# Fitting a nanobody to a small bacterial domain

A glutamate projects from one helix of the target, a negative charge among tyrosine and leucine side chains. The target is a gamma-butyrobetaine hydroxylase-like N-terminal domain-containing protein from Betaproteobacteria.

Target sequence: MSAAPGRSQASSHRSPQGEGTPVSADAVHPVDIVHHQASGQLDIGWSDGLQASMSSRDLRCACRCAACVKLRRDGLGPTPPATTRMTELHPVGEFGLQLCFDDGHDRGIYPWPYLRELSSTLASEA

Starting nanobody: EVQLVESGGGLVQAGGSLRLSCVASGITFRGISMAWYRQPPGNERDWVATIILRGTEYADSVKGRFTVSRDNAKNTLYLQMNSLEPEDTATYYCWDNYNSIWGQGTLVTVSS

In silico complex, binder last:
């Protein structure tokens, strides 16, 4: 990658959509995934035409891992700052994505149905 | 900038019902993760329920009696409280996790 664009918006963050994503009979699946490191946005294009752009902060607030569940029950968070940035995303088999954030949190697994729900909720004004 | 305003509290007999509302406003309100907490008189604030999108979780003491829900078009979070007990007496607070903002609270008093 040259430094001219700052970073590729269509870089290696694209997942191989037809290969390892055994979506259930419900059938909607991602076809395009772009992580914009400068803005912190995660863009997902879905097979039914929905286009979503979700901020790192929104995704961090939506984490459902056991540690985040406990923090909410205890009234302790998670309360990510506006500057929160997703640093990495990793496919988890055919299940979904692991999202890693600049606060060191990497335990969040986001199933494709959950990412679709987030996409639908957040994309209505994008 | 984000503001949360609870309403719907009041005095109710044991076994009765109330519905609390929390209306949110502000350009940075996202509404993804919201919760209800309560503070009984003279005690610490306790978690009641959380909603993240369609997913809900409840404290054991209220499970089956309380239902959290939301209306995104109105930026409103609800807490339907049924089968109220005197132990449910508290000031109830709405919490917006994204902005780390509490509402002002609404008092619920359950008489025996």
């Amino acid at each position: 990658m040259s430094a001219a664009p700052g970073r590729s918006q269509a870089s290696s963050h694209r997942s191989p959509q037809g290969e390892g994503t055994p979506v259930s009979a419900d059938a909607v699946h991602p076809v395009d995934i772009v992580h914009h490191q400068a803005s912190g946005q995660l863009d997902i294009g879905w097979s039914d035409g929905l286009q979503a752009s979700m901020s790192s902060r929104d995704l961090r607030c939506a984490c459902r891992c056991a540690a985040c569940v406990k923090l909410r029950r205890d009234g302790l968070g998670p309360t990510p700052p506006a500057t929160t940035r997703m640093t990495e995303l990793h496919p988890v088999g055919e299940f979904g994505l692991q999202l890693c954030f600049d606060d060191g949190h990497d335990r969040g697994i986001y199933p494709w149905p959950y990412l679709r729900e987030l996409s639908s909720t957040l994309a209505s004004e994008a | 900038e984000v503001q949360l305003v609870e309403s719907g509290g009041g005095l109710v007999q044991a076994g009765g019902s109330l519905r609390l509302s929390c209306v949110a406003s502000g350009i940075t309100f996202r509404g993804i993760s919201m919760a209800w907490y309560r503070q009984p008189p003279g005690n610490e604030r306790d978690w009641v329920a959380t909603i993240i999108l369609r997913g809900t979780e409840y404290a054991d003491s209220v499970k089956g009696r309380f239902t959290v829900s939301r209306d995104n078009a109105k930026n409103t979070l609800y807490l339907q409280m049924n089968s109220l007990e005197p132990e449910d007496t508290a000031t109830y607070y709405c919490w917006d996790n994204y902005n780390s903002i509490w509402g002002q609270g609404t008092l619920v008093t359950v008489s025996s």

Nothing here is measured; all structures and binding outcomes are computed. Each trial mutates the template, meaning the best design so far, which changes only where stated. Numbering is sequential along each chain and follows no antibody scheme.

## The binding loops and the target's helices

Binder Ile52, in CDR2, rests against target Ala62 and Arg72, with a backbone hydrogen bond to Arg64. How does Ile52Tyr compare? Predicted binding is greatly impaired. No reliable pose emerges, perhaps because the ring is too bulky.

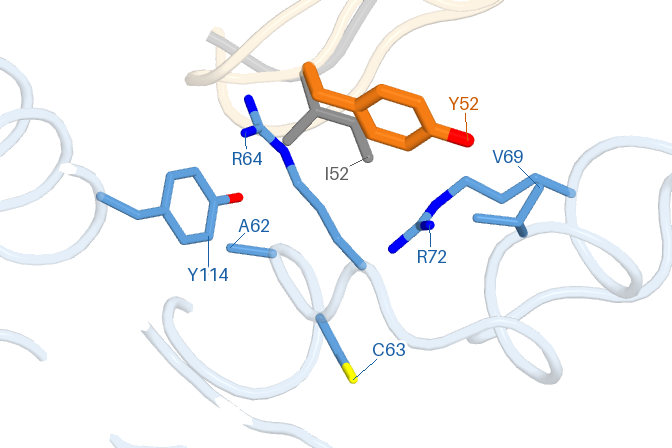
Ile52Tyr laid onto the template's pose near target Ala62, Arg64 and Arg72, with the old side chain gray, the new orange and the target blue. The close-ups each come from a single predicted structure, whose polar contacts are dashed; the description keeps to bonds found in a majority of the models.

Is Ser33Glu a good idea, given that this CDR1 serine only grazes target Cys61 and Arg72? Modelled binding drops sharply. The pose becomes uncertain, suggesting too little room for glutamate despite the nearby positive charge.

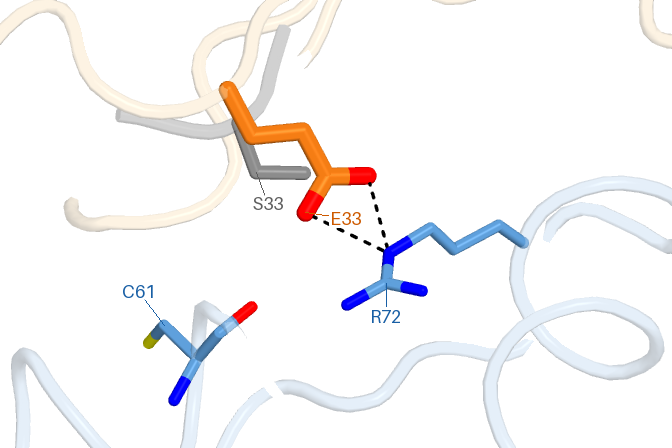
Ser33Glu beside target Cys61 and Arg72.

Binder Leu53 nestles among target Tyr114, Glu117, Leu118 and Thr121, while CDR3's Tyr98 covers target Arg57, Asp58 and Cys61. Does Leu53Arg with Tyr98Ser make a better binder? A far worse one is predicted, with no convincing pose. Lost packing at either position could be responsible.

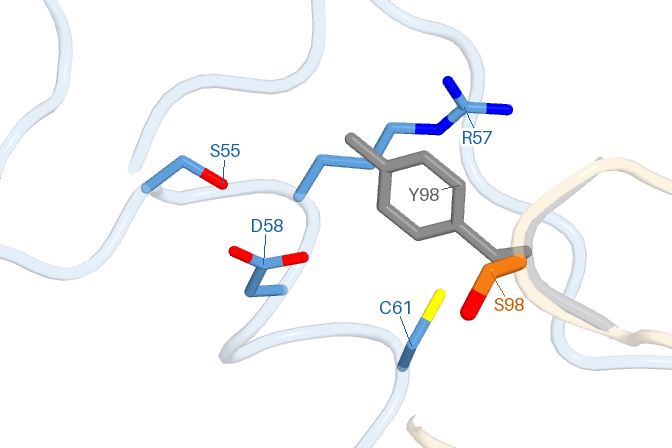
Tyr98Ser, overlaid on the template's pose, near target Arg57, Asp58 and Cys61.

Binder Arg54 forms a salt bridge with target Glu117, and binder Gly55 brushes target Arg64. Does Arg54Asn with Gly55Arg gain or lose affinity? It gains predicted affinity and becomes the template. Asn54 scarcely reaches the glutamate, but Arg55 takes over the bridge and lies against target Arg64 and Tyr114. That packing may outweigh both the like charges now adjacent and two lost contacts, Ile32's with target Ala62 and Ile52's backbone bond.

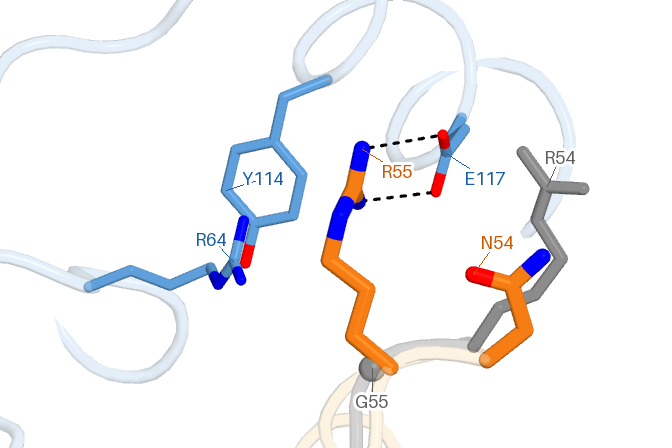
Arg54Asn and Gly55Arg with target Arg64, Tyr114 and Glu117.

Binder Ile32 leans on target Asp58, and binder Leu53 still sits on its helical patch. Should Ile32Lys with Leu53Val enhance or reduce affinity? A large reduction is expected. No dependable pose remains; lysine may be poorly accommodated, or valine too short.

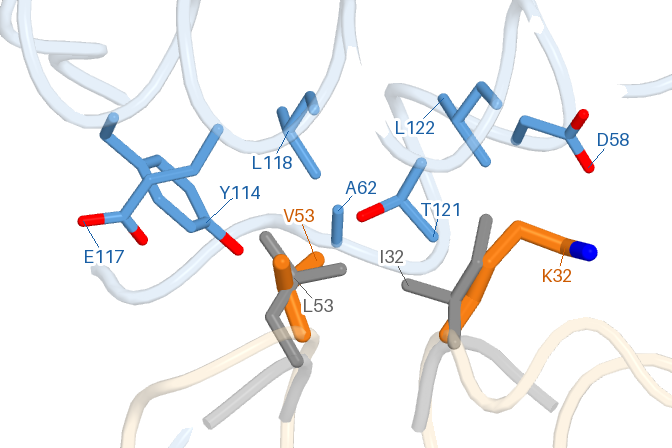
Ile32Lys and Leu53Val near target Asp58, Tyr114 and Leu118.

With binder Asn54 skimming target Glu117 and binder Ser100 touching target Thr79, does Asn54Ser plus Ser100Thr bind more tightly? Yes, by prediction, and both mutations enter the template. Ser54 hydrogen-bonds to the glutamate through backbone and side chain, while Thr100 keeps the existing contact. The new bonds plausibly help, though neither mutation is tested alone.

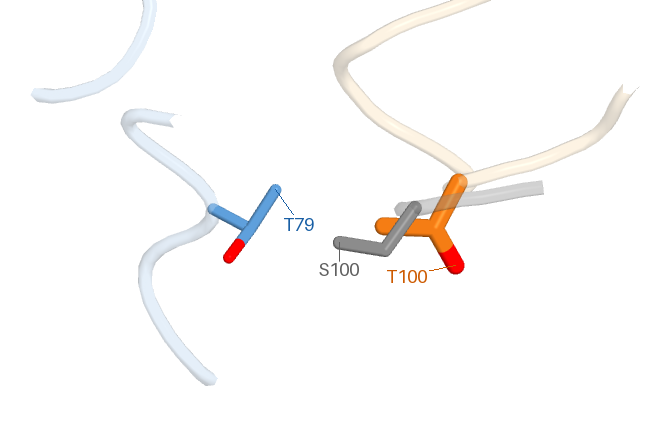
Ser100Thr beside target Thr79.

What follows from Ser54Thr with Tyr98Met, which replace that serine and a tyrosine now hydrogen-bonded to target Asp58? Computed binding is much impaired. Thr54 loses both bonds to the glutamate. Met98 retains a backbone bond to target Arg57 but loses the packing there and the Asp58 bond. Either set of losses could matter.

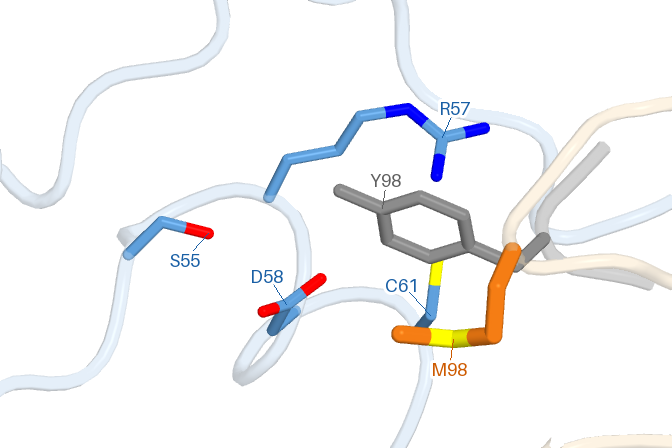
Tyr98Met with target Arg57, Asp58 and Cys61.

## Charged residues around CDR1 and CDR2

Binder Glu57 makes only glancing contact with target Arg64, Val69 and Arg73. Is Glu57Val a good idea? Predicted binding falls steeply, and the pose is unresolved. A negative charge near two arginines may help even without close contact.

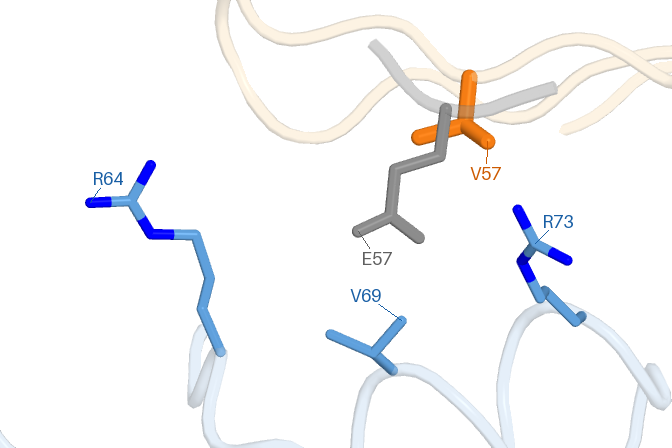
Glu57Val near target Arg64, Val69 and Arg73.

Binder Arg30 forms a salt bridge with target Asp58, and binder Asn97 hydrogen-bonds to the backbone of target Pro78. Is Arg30Tyr with Asn97Met better, worse or equivalent? The modelled binder is far worse and cannot be placed reliably. Presumably it matters that tyrosine lacks the charge and methionine the hydrogen-bond donor.

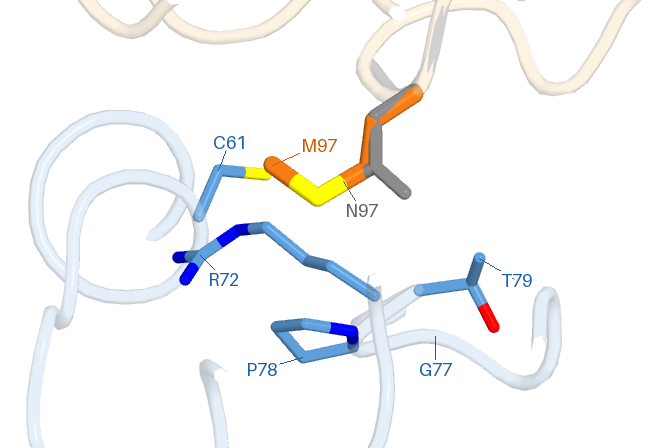
Asn97Met near target Gly77, Pro78 and Thr79.

Does Leu53Phe with Arg55Thr gain affinity, replacing the leucine against target Leu118 and the arginine bridging to target Glu117? It loses a great deal of predicted affinity. Phe53 keeps leucine's partners, Thr55 hydrogen-bonds to target Arg64, and contacts appear elsewhere, but the salt bridge is gone. That loss or the larger ring may be the cause.

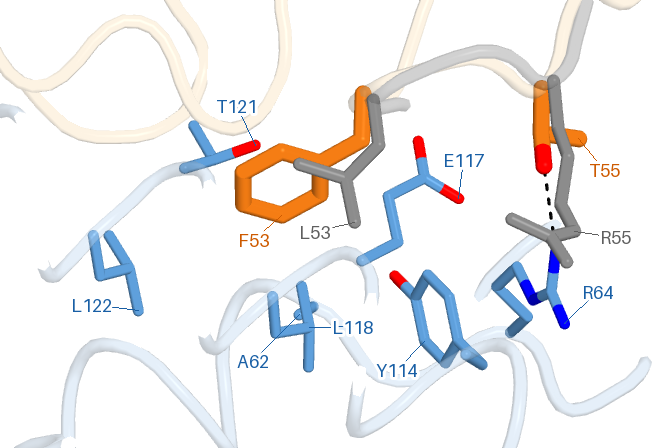
Leu53Phe and Arg55Thr with target Arg64, Tyr114, Glu117 and Leu118.

Binder Ile52 now lies against target Arg64, Arg72 and Tyr114. Would Ile52Glu enhance affinity when paired with Arg55Thr, which again replaces the bridging arginine? The pair is expected to reduce it severely. No trustworthy pose results, possibly because added charge cannot make up for nonpolar packing and the bridge.

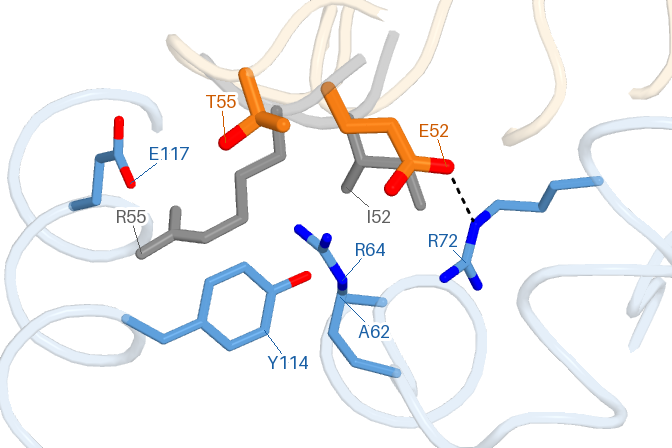
Ile52Glu and Arg55Thr near target Arg64, Arg72, Tyr114 and Glu117.

Binder Ser33 lightly touches target Cys61 and Arg72, while binder Ser54 bonds to target Glu117. Does Ser33Lys with Ser54Tyr bind more tightly? No, modelled binding is far weaker, without a settled pose. Either larger side chain could crowd the interface.

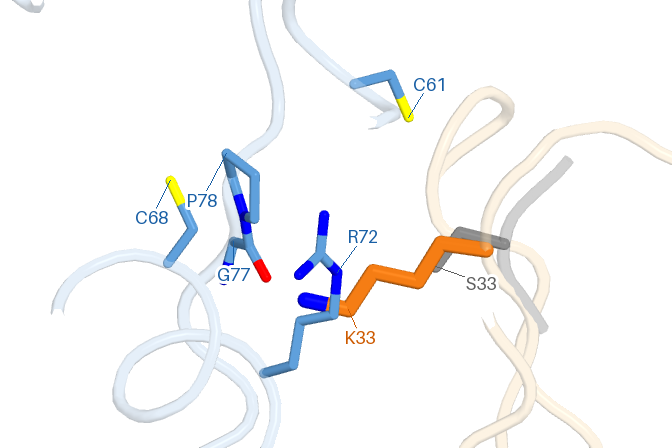
Ser33Lys, overlaid on the template's pose, near target Cys61, Cys68 and Arg72.

How does Thr50Trp with Ser54His fare, changing a threonine that just reaches target Arg72 and the same glutamate-bonded serine? Predicted binding is heavily impaired. Trp50 presses against the arginine, but His54 finds no stable partner, and binder Ile32 and Tyr98 each lose some packing. The added bulk may shift the loops.

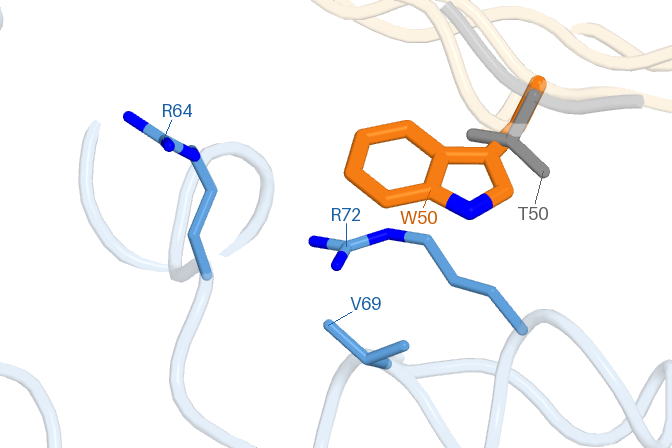
Thr50Trp with target Arg64, Val69 and Arg72.

Is Arg30Val a good idea where the arginine pairs with target Asp58? Computed affinity drops. Valine makes no lasting contact, and a new bond from binder Tyr37 to the backbone of target Gly75 apparently cannot repay the lost salt bridge.

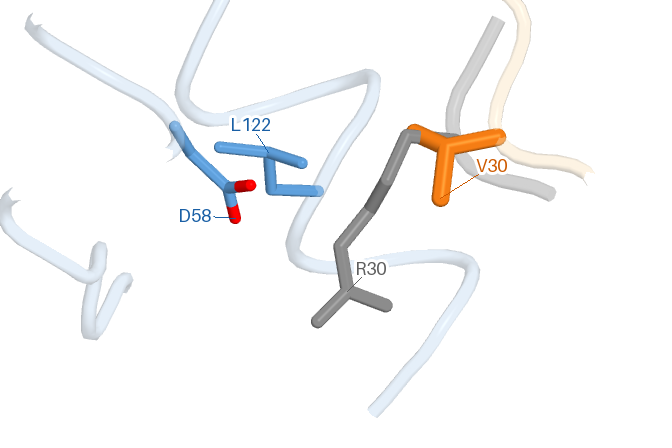
Arg30Val near target Asp58 and Leu122.

Does Glu57Leu make a better binder, given the glutamate's faint contacts with target Arg64, Val69 and Arg73? A much worse one is predicted. Leucine does settle against Val69, so, as with valine, the missing charge seems the likelier problem.

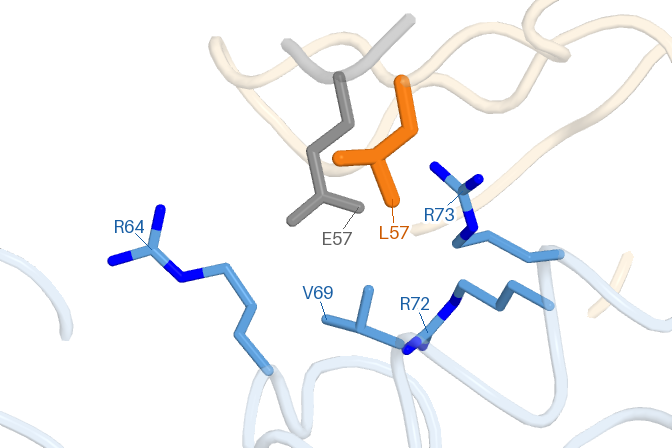
Glu57Leu with target Arg64, Val69 and Arg73.

## The target's helical patches and adjoining loops

Binder Leu53 sits by target Tyr114 and Leu118, and binder Tyr98 by target Arg57, Asp58 and Cys61. Does Leu53Lys with Tyr98His gain or lose affinity? The predicted loss is large, and no clear pose is found. As before, charging the leucine's position or shrinking the tyrosine may spoil the packing.

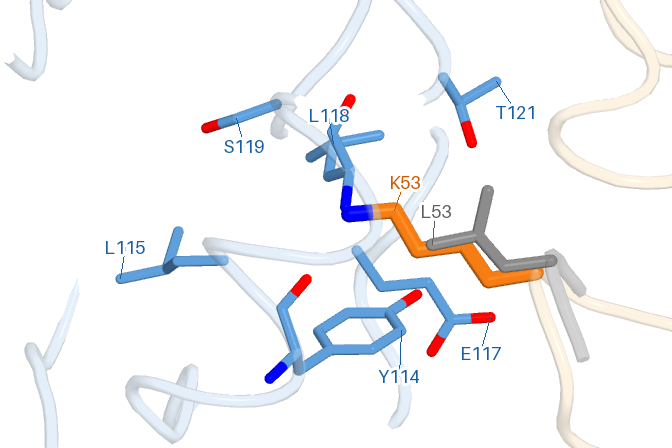
Leu53Lys, overlaid on the template's pose, near target Tyr114, Glu117 and Leu118.

Should Arg30Pro, at the salt bridge to target Asp58, enhance or reduce affinity? A steep reduction is expected. Proline touches target Glu125 but forms no bridge, and its rigid backbone may also distort CDR1.

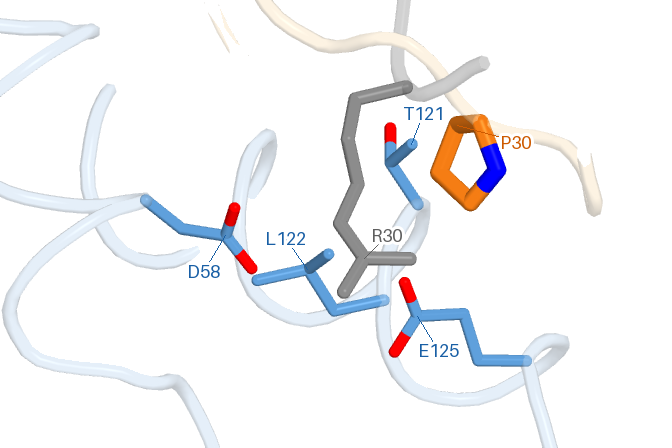
Arg30Pro near target Asp58, Leu122 and Glu125.

Binder Thr100 rests on target Thr79. Does Thr100Asn bind more tightly? Yes, predicted binding is far tighter, and this becomes the template. Asn100 keeps the same partner, while binder Ile32 gains contact with target Cys61, and binder Tyr37 and Trp95 engage target Gly75. The local contact does not explain the gain; the nanobody may seat better overall.

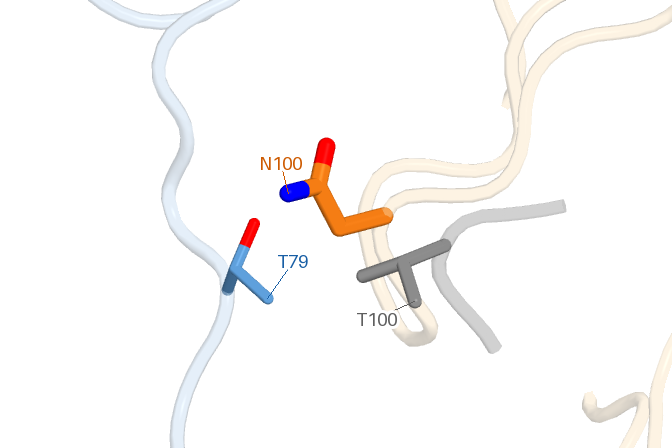
Thr100Asn beside target Thr79.

## The whole interface

The best design carries Arg54Ser, Gly55Arg and Ser100Asn relative to the start. It is predicted to bind far better, in a well-defined pose.

Final nanobody: EVQLVESGGGLVQAGGSLRLSCVASGITFRGISMAWYRQPPGNERDWVATIILSRTEYADSVKGRFTVSRDNAKNTLYLQMNSLEPEDTATYYCWDNYNNIWGQGTLVTVSS

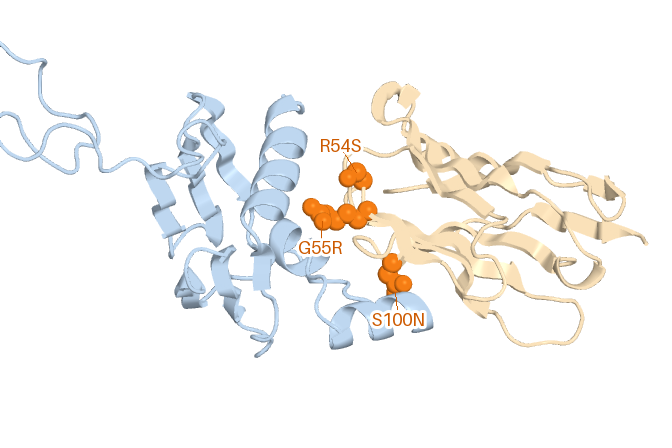
The final complex, with the target pale blue, the binder pale orange and side chains that differ from the start as orange spheres.

In the binder's CDR2, the predictions favor medium-sized aliphatic side chains, Ile52 and Leu53, around target Tyr114. Beside them, a small hydrogen-bonding Ser54 and a positive Arg55 share target Glu117. Complementary charge is also favored at binder Arg30, which bridges to target Asp58 and Glu125, and at binder Glu57, near the target's arginines.

In CDR3, the predictions favor aromatic Tyr98 against target Arg57, Asp58 and Cys61, and the binder's polar Asn97 and Asn100 along target Pro78 and Thr79. Binder Tyr37 and Trp95 hold the same target loop, though neither is varied.

The clearest things to avoid are tyrosine at binder position 52, nonpolar replacements at 30 or 57, and glutamate in place of the small Ser33, which ends up hydrogen-bonded to target Arg72. Positive charge at binder positions 32 or 53, bulk at 54 and replacement of Arg55 or Tyr98 also look unfavorable, although that evidence comes only from paired mutations.